# Mutational analysis of a minibinder designed against YdaF

YdaF is a putative ribosomal N-acetyltransferase from bacteria. The site addressed here comprised a β-strand with backbone groups available for pairing and a neighbouring helical surface bearing both nonpolar and charged side chains.

Target sequence: MGIIHKEIKKLIGTMGYDAIQIKNKRADIGYDINSNYWRQGFAIEAINEVIQFGFTKLDLNRIGSVVFPDNIASLNLLKKVGFTKEGLLREYIIQNNIARDTVVLSLLKKEYLVK

Starting binder, 94 residues: DSDVRLEYLIIEAGGERVLWPVVHGRDPPRQAELYRRILEAGDISPAEAARRAGELAERMREEARESRDDDEARDYERASRALRAARRSFEALQ

Here is the predicted structure of the unmutated complex.
Amino acid sequence: MGIIHKEIKKLIGTMGYDAIQIKNKRADIGYDINSNYWRQGFAIEAINEVIQFGFTKLDLNRIGSVVFPDNIASLNLLKKVGFTKEGLLREYIIQNNIARDTVVLSLLKKEYLVK
Amino acid sequence: DSDVRLEYLIIEAGGERVLWPVVHGRDPPRQAELYRRILEAGDISPAEAARRAGELAERMREEARESRDDDEARDYERASRALRAARRSFEALQ
Repeated sequence: MGIIHKEIKKLIGTMGYDAIQIKNKRADIGYDINSNYWRQGFAIEAINEVIQFGFTKLDLNRIGSVVFPDNIASLNLLKKVGFTKEGLLREYIIQNNIARDTVVLSLLKKEYLVK
Repeated sequence: DSDVRLEYLIIEAGGERVLWPVVHGRDPPRQAELYRRILEAGDISPAEAARRAGELAERMREEARESRDDDEARDYERASRALRAARRSFEALQ
């Protein structure tokens, strides 16, 4: 650590909402955690805080997520938080000129409040 | 309908983790409304939020300069720019 005490601030990653649609009360959650700092307990704490904000302060009804099928860590995290797999979107994302399938998951406000 | 995105920067400081909000988009009234909701939820004034955003932005700029990884440096620079934009938005809420 390059400082004398707890003053170093490191960027671990990002997490947030895109495709926010106020009229339809939905948004998609996404995140990008640096592999050097990946921790299951930490990621789940962060995502739960972001989800709580979405449902209680943004008045969302649905939080969705679109995940590549081979991203097992993300799929496991979303399932642990309580997301439901809805299906596969064929060729949903073009990445490096290659069309890739994605898994769609969602969490509904009524499911969140019951927990 | 909204062209607004909410991003939380996940920052570690002394073993503690902070989620810092940044709002992106091209709709200033909606951006301001989202920032107001965030600040109310965190019980923090626009002035204090602006001060902290400025401090974090400066720290991210320093981390970018010290990083030996080009991708990491770029992430820190992007975070610094986003935080400076957030500071301006907080100042405008006053």

In the starting model, the binder's first strand paired with target residues Lys10 to Tyr17, while side chains from its strands and first helix covered the target surface from Phe42 to Leu58. All structures and binding effects were computed, and would need confirmation by experiment. Each variant carried mutations in the binder and was compared with the reference, meaning the best design up to that point.

## 1. Positions 10 and 19

This variant had asparagine in place of Ile10 and aspartate in place of Leu19. Ile10 had made backbone hydrogen bonds with target Ile12 and Gly13 and touched Thr14 and Phe42, while Leu19 lay against target Ala46 and Glu49. When both mutations were introduced, the predicted complex was far weaker. No reliable binding geometry emerged. Polar groups were probably costly to bury here, although the two effects could not be separated.

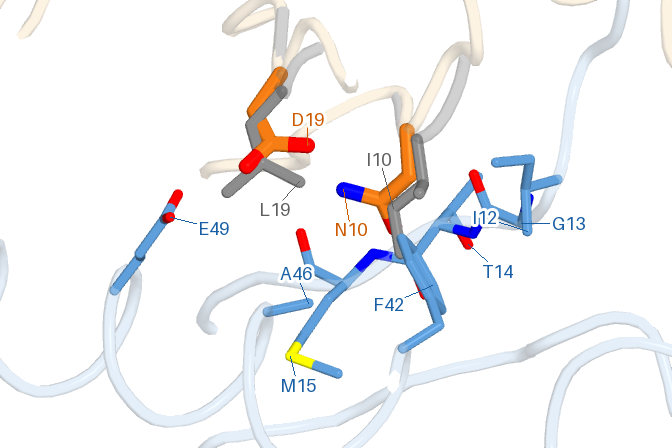
Asparagine in place of Ile10 and aspartate in place of Leu19, with old side chains gray, new ones orange and target residues, including Ile12, Phe42 and Glu49, blue. Dashes in these pictures mark polar contacts in a single prediction; the text goes by what most predictions agree on, which may be fewer bonds.

## 2. Position 10

Threonine was tried in place of Ile10, which had rested against the target strand and Phe42. For predicted binding, this mutation was very harmful. The binder again could not be placed with confidence. Threonine retains β-branching and suits a strand, so the loss suggested a need for isoleucine's nonpolar bulk.

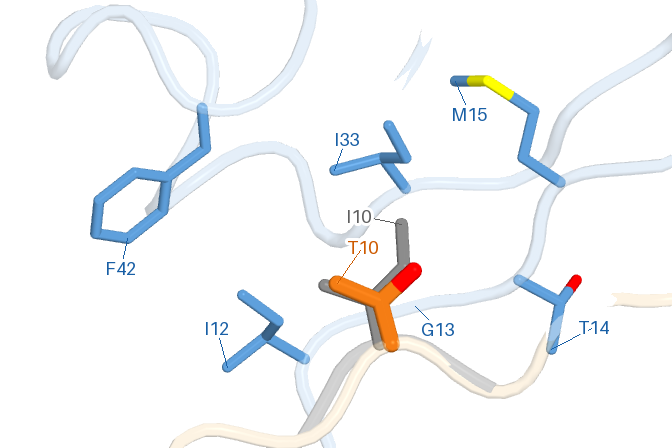
Threonine in place of Ile10, with target Ile12, Met15, Ile33 and Phe42.

## 3. Position 17

Leucine was put in place of Arg17, which had touched target Ile12 and Phe42. The mutation improved predicted affinity, and this variant became the reference. Leu17 met target Phe42, Glu45 and Ala46, while a contact with target Phe42 passed from binder Ile10 to binder Glu12. A compact nonpolar side chain seemed to fit this helical face better than a long, charged one.

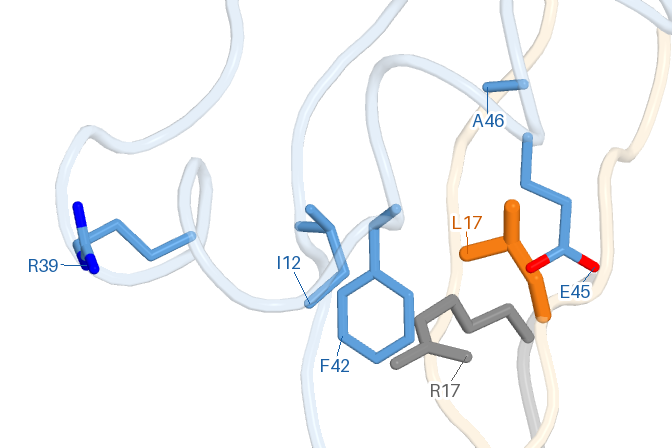
Leucine in place of Arg17, with target Ile12, Phe42, Glu45 and Ala46.

## 4. Position 8

This variant had arginine in place of Tyr8, which had paired with the backbone of target Met15 and touched target Val50. When arginine was introduced, the modelled complex was weaker. The backbone bond survived but the Val50 contact did not, suggesting that a flexible, charged chain covered this nonpolar patch less well than a ring.

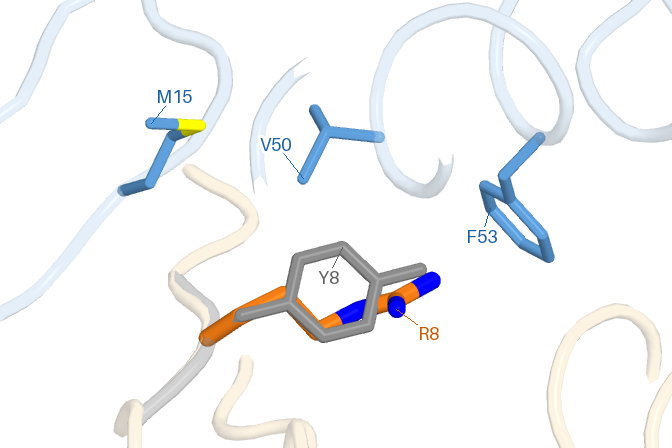
Arginine in place of Tyr8, with target Met15, Val50 and Phe53.

## 5. Position 6

Phenylalanine was tried in place of Leu6, which had paired with target Tyr17 and lain against target Phe53. For computed binding, the mutation was very harmful. Phe6 kept both interactions and also leaned on Tyr17, but binder Arg37 lost its hydrogen bond to the backbone of target Lys57. The larger ring may have crowded this end of the interface, though the contacts did not explain so large a penalty.

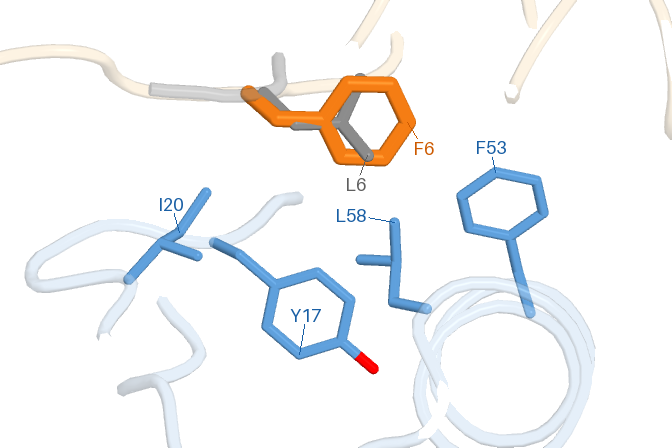
Phenylalanine in place of Leu6, with target Tyr17, Ile20, Phe53 and Leu58.

## 6. Position 76

Glutamate was put in place of Tyr76, a third-helix residue that had rested on target Leu11 and hydrogen-bonded to its backbone. The mutation greatly weakened predicted affinity. Glu76 made no lasting contact with the target, probably because it offered neither a ring to cover the leucine nor a hydroxyl to donate a hydrogen bond.

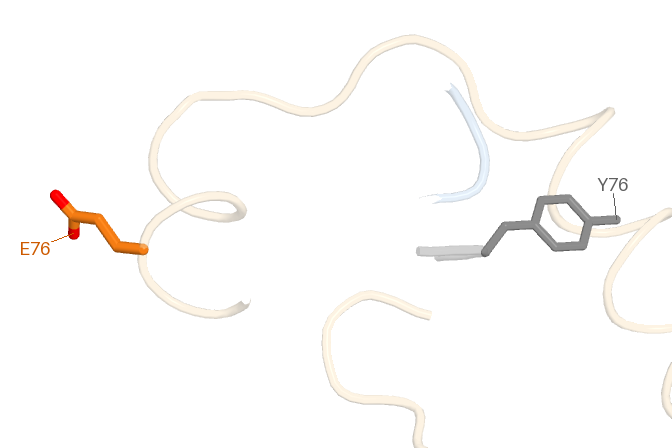
Glutamate in place of Tyr76, with the old binder overlaid on the new pose and no target residue near enough to draw.

## 7. Positions 8 and 59

This variant had tryptophan in place of Tyr8 and glutamine in place of Arg59. Tyr8 had engaged target Met15 and Val50, and Arg59, in the second helix, had touched target His5 and Ile8. With both mutations, the predicted complex was tighter, and the variant became the reference. Trp8 kept the tyrosine's contacts and added target Gly16, Tyr17 and Phe53, while Gln59 met target Lys9. Binder Glu7 gained a hydrogen bond to target Thr14, and binder Leu17 lost touch with target Ala46. Broader coverage by the indole ring was a plausible cause, but neither mutation was tested alone.

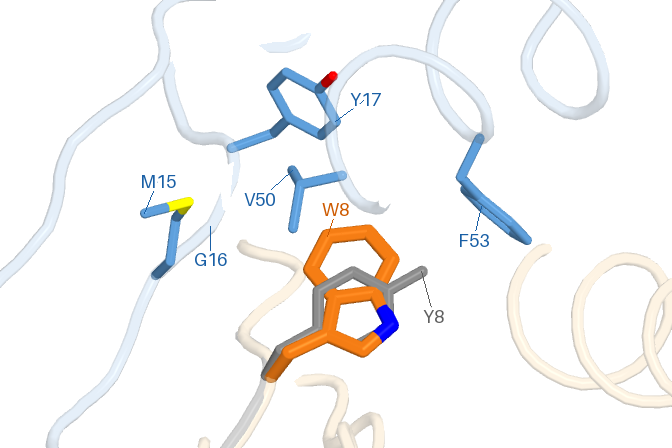
Tryptophan in place of Tyr8, with target Met15, Gly16, Tyr17, Val50 and Phe53.

## 8. Positions 10 and 19

Glycine was tried in place of Ile10, with valine in place of Leu19. Ile10 had contacted target Ile12 through Met15 and Ala46, and Leu19 had touched target Ala46 and Glu49. For predicted binding, the pair was very harmful. The model gave no dependable arrangement of the complex. Both mutations removed nonpolar bulk, and glycine may also have loosened the pairing strand.

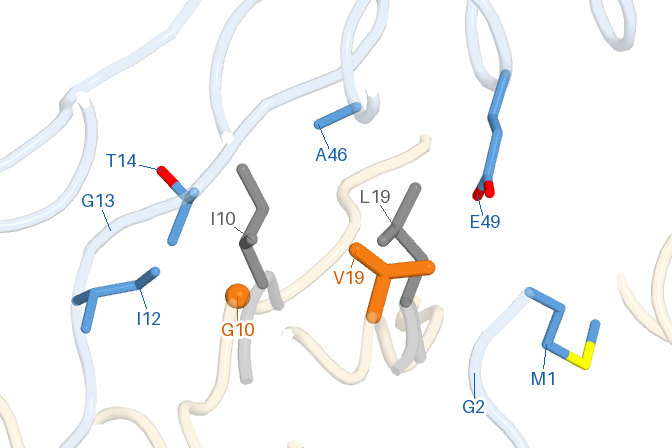
Glycine in place of Ile10 and valine in place of Leu19, with target Ile12, Gly13, Thr14, Ala46 and Glu49.

## 9. Positions 20, 63 and 77

Phenylalanine was put in place of Trp20, and arginine in place of both Glu63 and Glu77. Only Glu63, in the second helix, had reached the target, grazing its Ile8 and Lys9. The combination improved predicted affinity and became the reference. Arg63 hydrogen-bonded to the backbone of target Lys9, whereas Phe20 and Arg77 formed no persistent contacts. Binder Ile10 gained target Ile33, and binder Glu7 lost its bond to target Thr14. Arginine can donate to a backbone carbonyl, as glutamate cannot, which may have helped, but its contribution was not isolated.

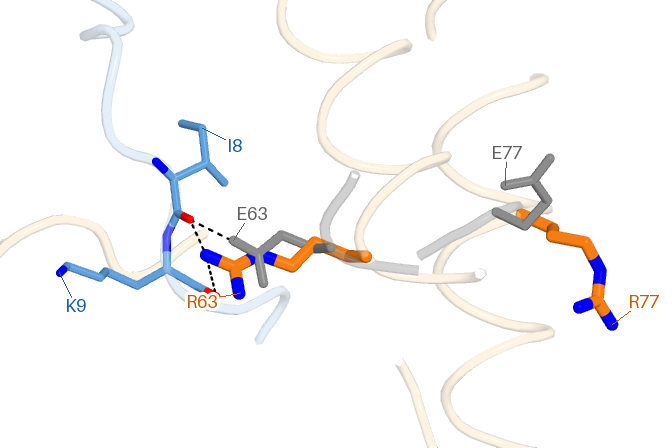
Arginine in place of Glu63 and Glu77, with target Ile8 and Lys9.

## 10. Positions 12 and 56

This variant had lysine in place of Glu12 and methionine in place of Leu56. Glu12 had paired with target Lys10 and touched target Ile12 and Phe42; Leu56, in the second helix, had no regular target partner. When both were introduced, the modelled complex was about as tight, and the reference was kept. Lys12 preserved the glutamate's contacts, and Met56 reached target Lys9. Tolerance of the charge reversal suggested that position 12 acted through its backbone and aliphatic stem.

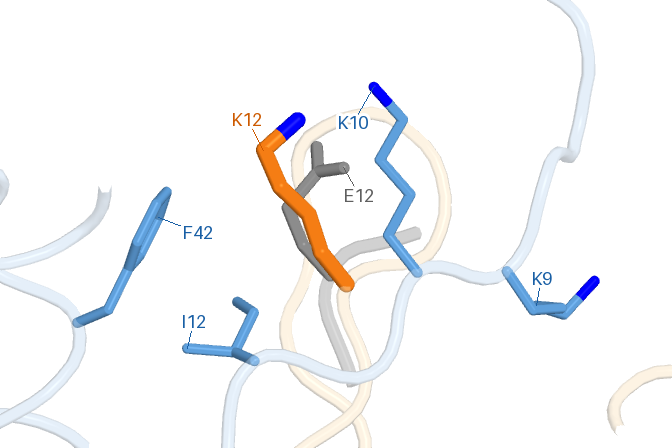
Lysine in place of Glu12, with target Lys9, Lys10, Ile12 and Phe42.

## 11. Positions 42, 66 and 73

Aspartate was tried in place of Gly42, with arginine in place of Glu66 and Ala73. None of these helical residues had consistently touched the target. For predicted binding, the set was essentially inconsequential and was not retained. The new side chains also stayed off the interface, which probably explained the result, although binder Glu7 regained its bond to target Thr14.

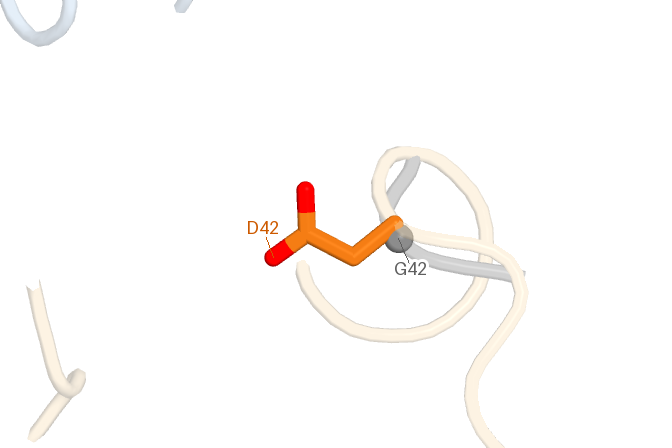
Aspartate in place of Gly42, with no target residue near enough to draw.

## 12. Position 73

Arginine alone was put in place of Ala73, which had lain outside the interface on the third helix. The mutation left computed affinity about as it was, and the reference stood. Arg73 found no stable partner, so its charge apparently had little to act on.

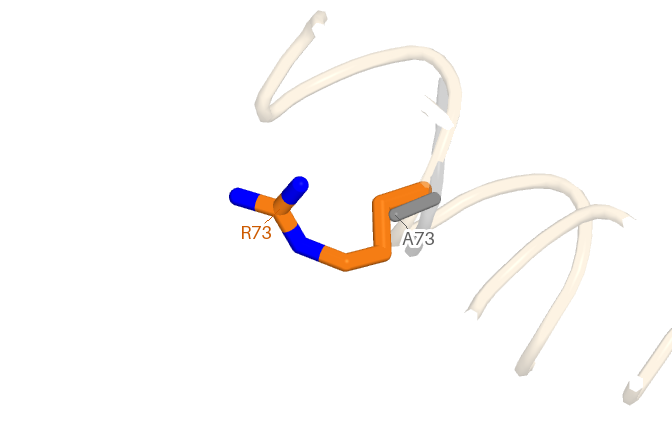
Arginine in place of Ala73, with no target residue within drawing range.

## 13. Positions 1, 31 and 42

This variant had serine in place of Asp1, alanine in place of Gln31 and aspartate in place of Gly42. Only the terminal Asp1 had held a contact, with target Gln21. With these mutations, the predicted complex was little different, and none was kept. Ser1 grazed target Ile20, Ala31 remained unengaged, and Asp42 hydrogen-bonded to the backbone of target Met1. Binder Ile10 and Leu19 lost target Ile33 and Glu49, respectively, so small gains and losses may have cancelled.

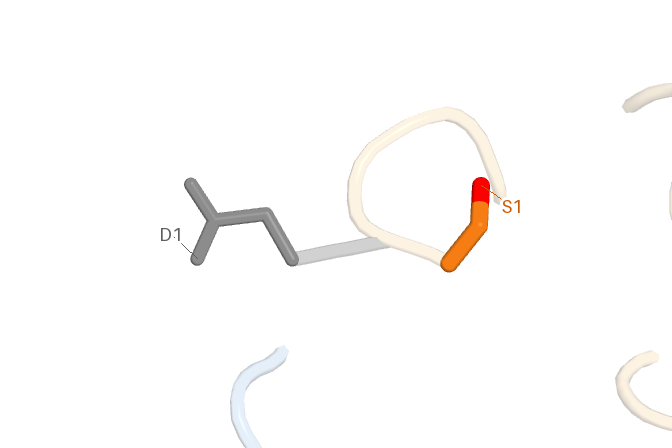
Serine in place of Asp1, with the old binder overlaid on the new pose and no target residue near enough to draw.

## 14. Positions 42 and 66

Aspartate was tried in place of Gly42 and arginine in place of Glu66, both previously clear of the target. For modelled binding, the pair was of little consequence and was not retained. Neither new residue engaged the target, in agreement with variant 11.

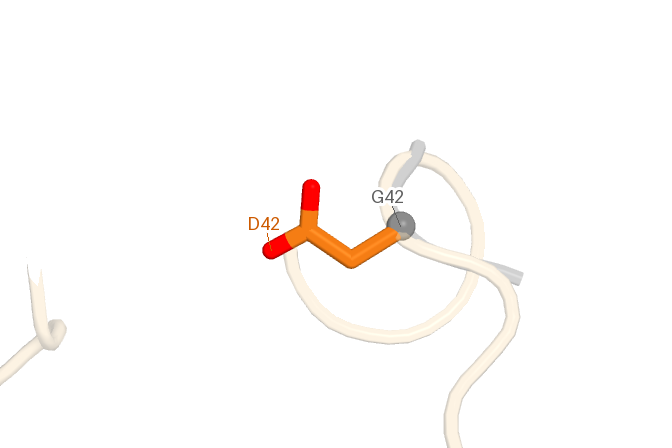
Aspartate in place of Gly42, with no target residue close enough to show.

## 15. Positions 8, 16 and 59

Phenylalanine was put in place of Trp8, proline in place of Glu16 and arginine in place of Gln59. Trp8 had covered target Gly16, Tyr17, Val50 and Phe53, Glu16 had been unengaged, and Gln59 had brushed target Glu7. The combination left predicted affinity roughly unchanged, and the reference stood. Phe8 kept the backbone pairing and touched target Met15, Val50 and Phe53. Pro16 grazed target Glu45, and Arg59 met target Glu7 and Lys9. Binder Leu17 gained a backbone hydrogen bond to target Glu45, while binder Arg37 lost its bond to target Lys57. A smaller aromatic ring thus seemed adequate at position 8, at least in this combination.

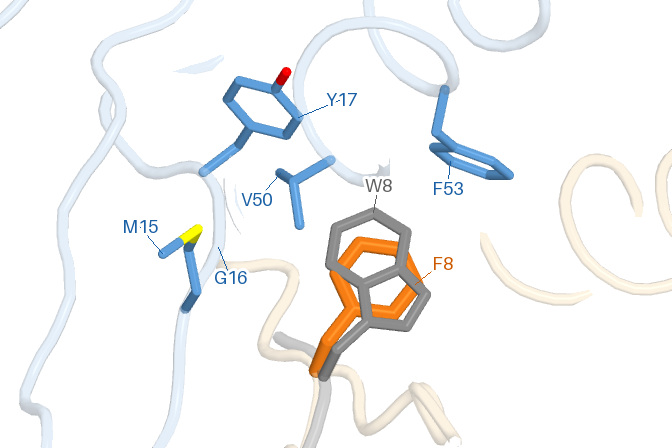
Phenylalanine in place of Trp8, with target Met15, Tyr17, Val50 and Phe53.

## 16. Position 42

This variant had only aspartate in place of Gly42, a first-helix residue without a target partner. When it was introduced, the computed complex was about as tight, and the reference was kept. Asp42 made no lasting contact, suggesting that its bond to target Met1 in variant 13 was incidental.

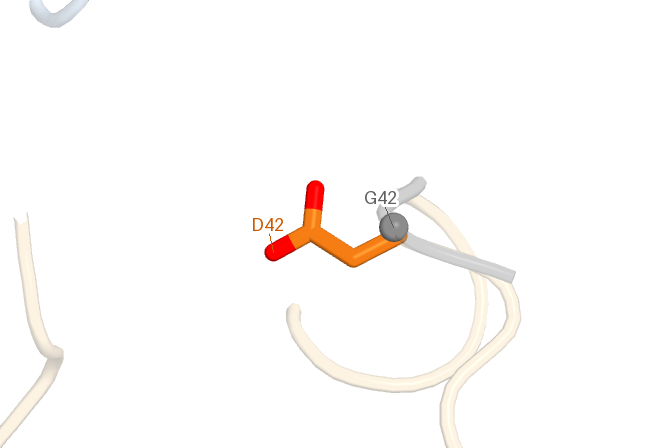
Aspartate in place of Gly42, with no target residue within drawing range.

## 17. Positions 14, 37 and 60

Proline was tried in place of Gly14, glutamine in place of Arg37 and tyrosine in place of Met60. Gly14, in a loop, had been unengaged, Arg37 had bonded to the backbone of target Lys57, and Met60 had brushed target Leu11. For predicted binding, the set made little difference and was not retained. Pro14 touched target Glu7, and Gln37 preserved the Lys57 bond, presumably because its amide is also a donor. Tyr60 lay against target Leu11 and bonded to the backbone of target Lys9. Why the added contacts brought no gain was unclear.

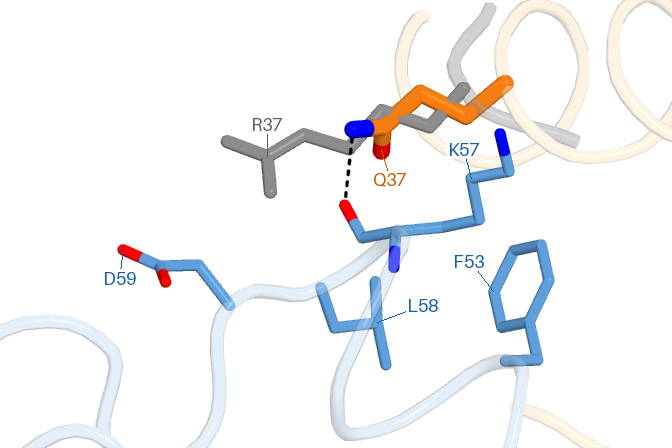
Glutamine in place of Arg37, with target Phe53, Lys57, Leu58 and Asp59.

## Final design and target preferences

The best design was variant 9, which carried Trp8, Leu17, Phe20, Gln59, Arg63 and Arg77. It was predicted to bind far better than the starting binder, with a confidently modelled interface.

Final sequence: DSDVRLEWLIIEAGGELVLFPVVHGRDPPRQAELYRRILEAGDISPAEAARRAGELAEQMRERARESRDDDEARDYRRASRALRAARRSFEALQ

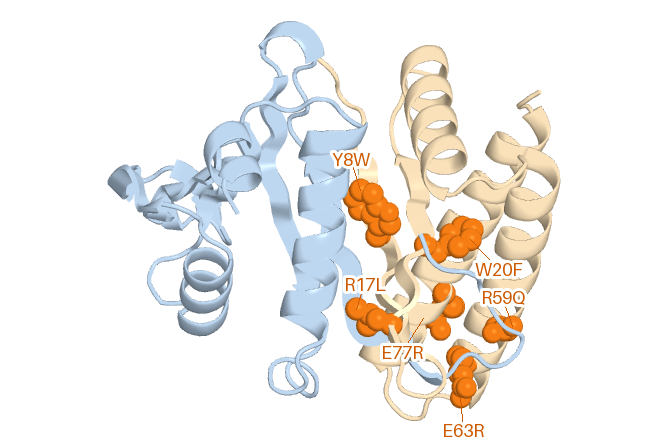
The whole final complex, with the target pale blue, the binder pale orange and side chains that differ from the start as orange spheres.

The predictions favored a binder strand paired with the target backbone through positions 6, 8, 10 and 12, carrying leucine at 6, an aromatic ring at 8 and isoleucine at 10, with either charge tolerated at 12. They also favored leucine at 17 against the target helix and tyrosine at 76 against target Leu11. Binder Leu19 and Arg63 contributed nonpolar contact and a hydrogen bond, respectively, though neither was varied alone. Charge changes at binder positions 42, 66 and 73 offered little. The changes to avoid, according to the models, were phenylalanine at 6, arginine at 8, a small or polar residue at 10 and glutamate at 76.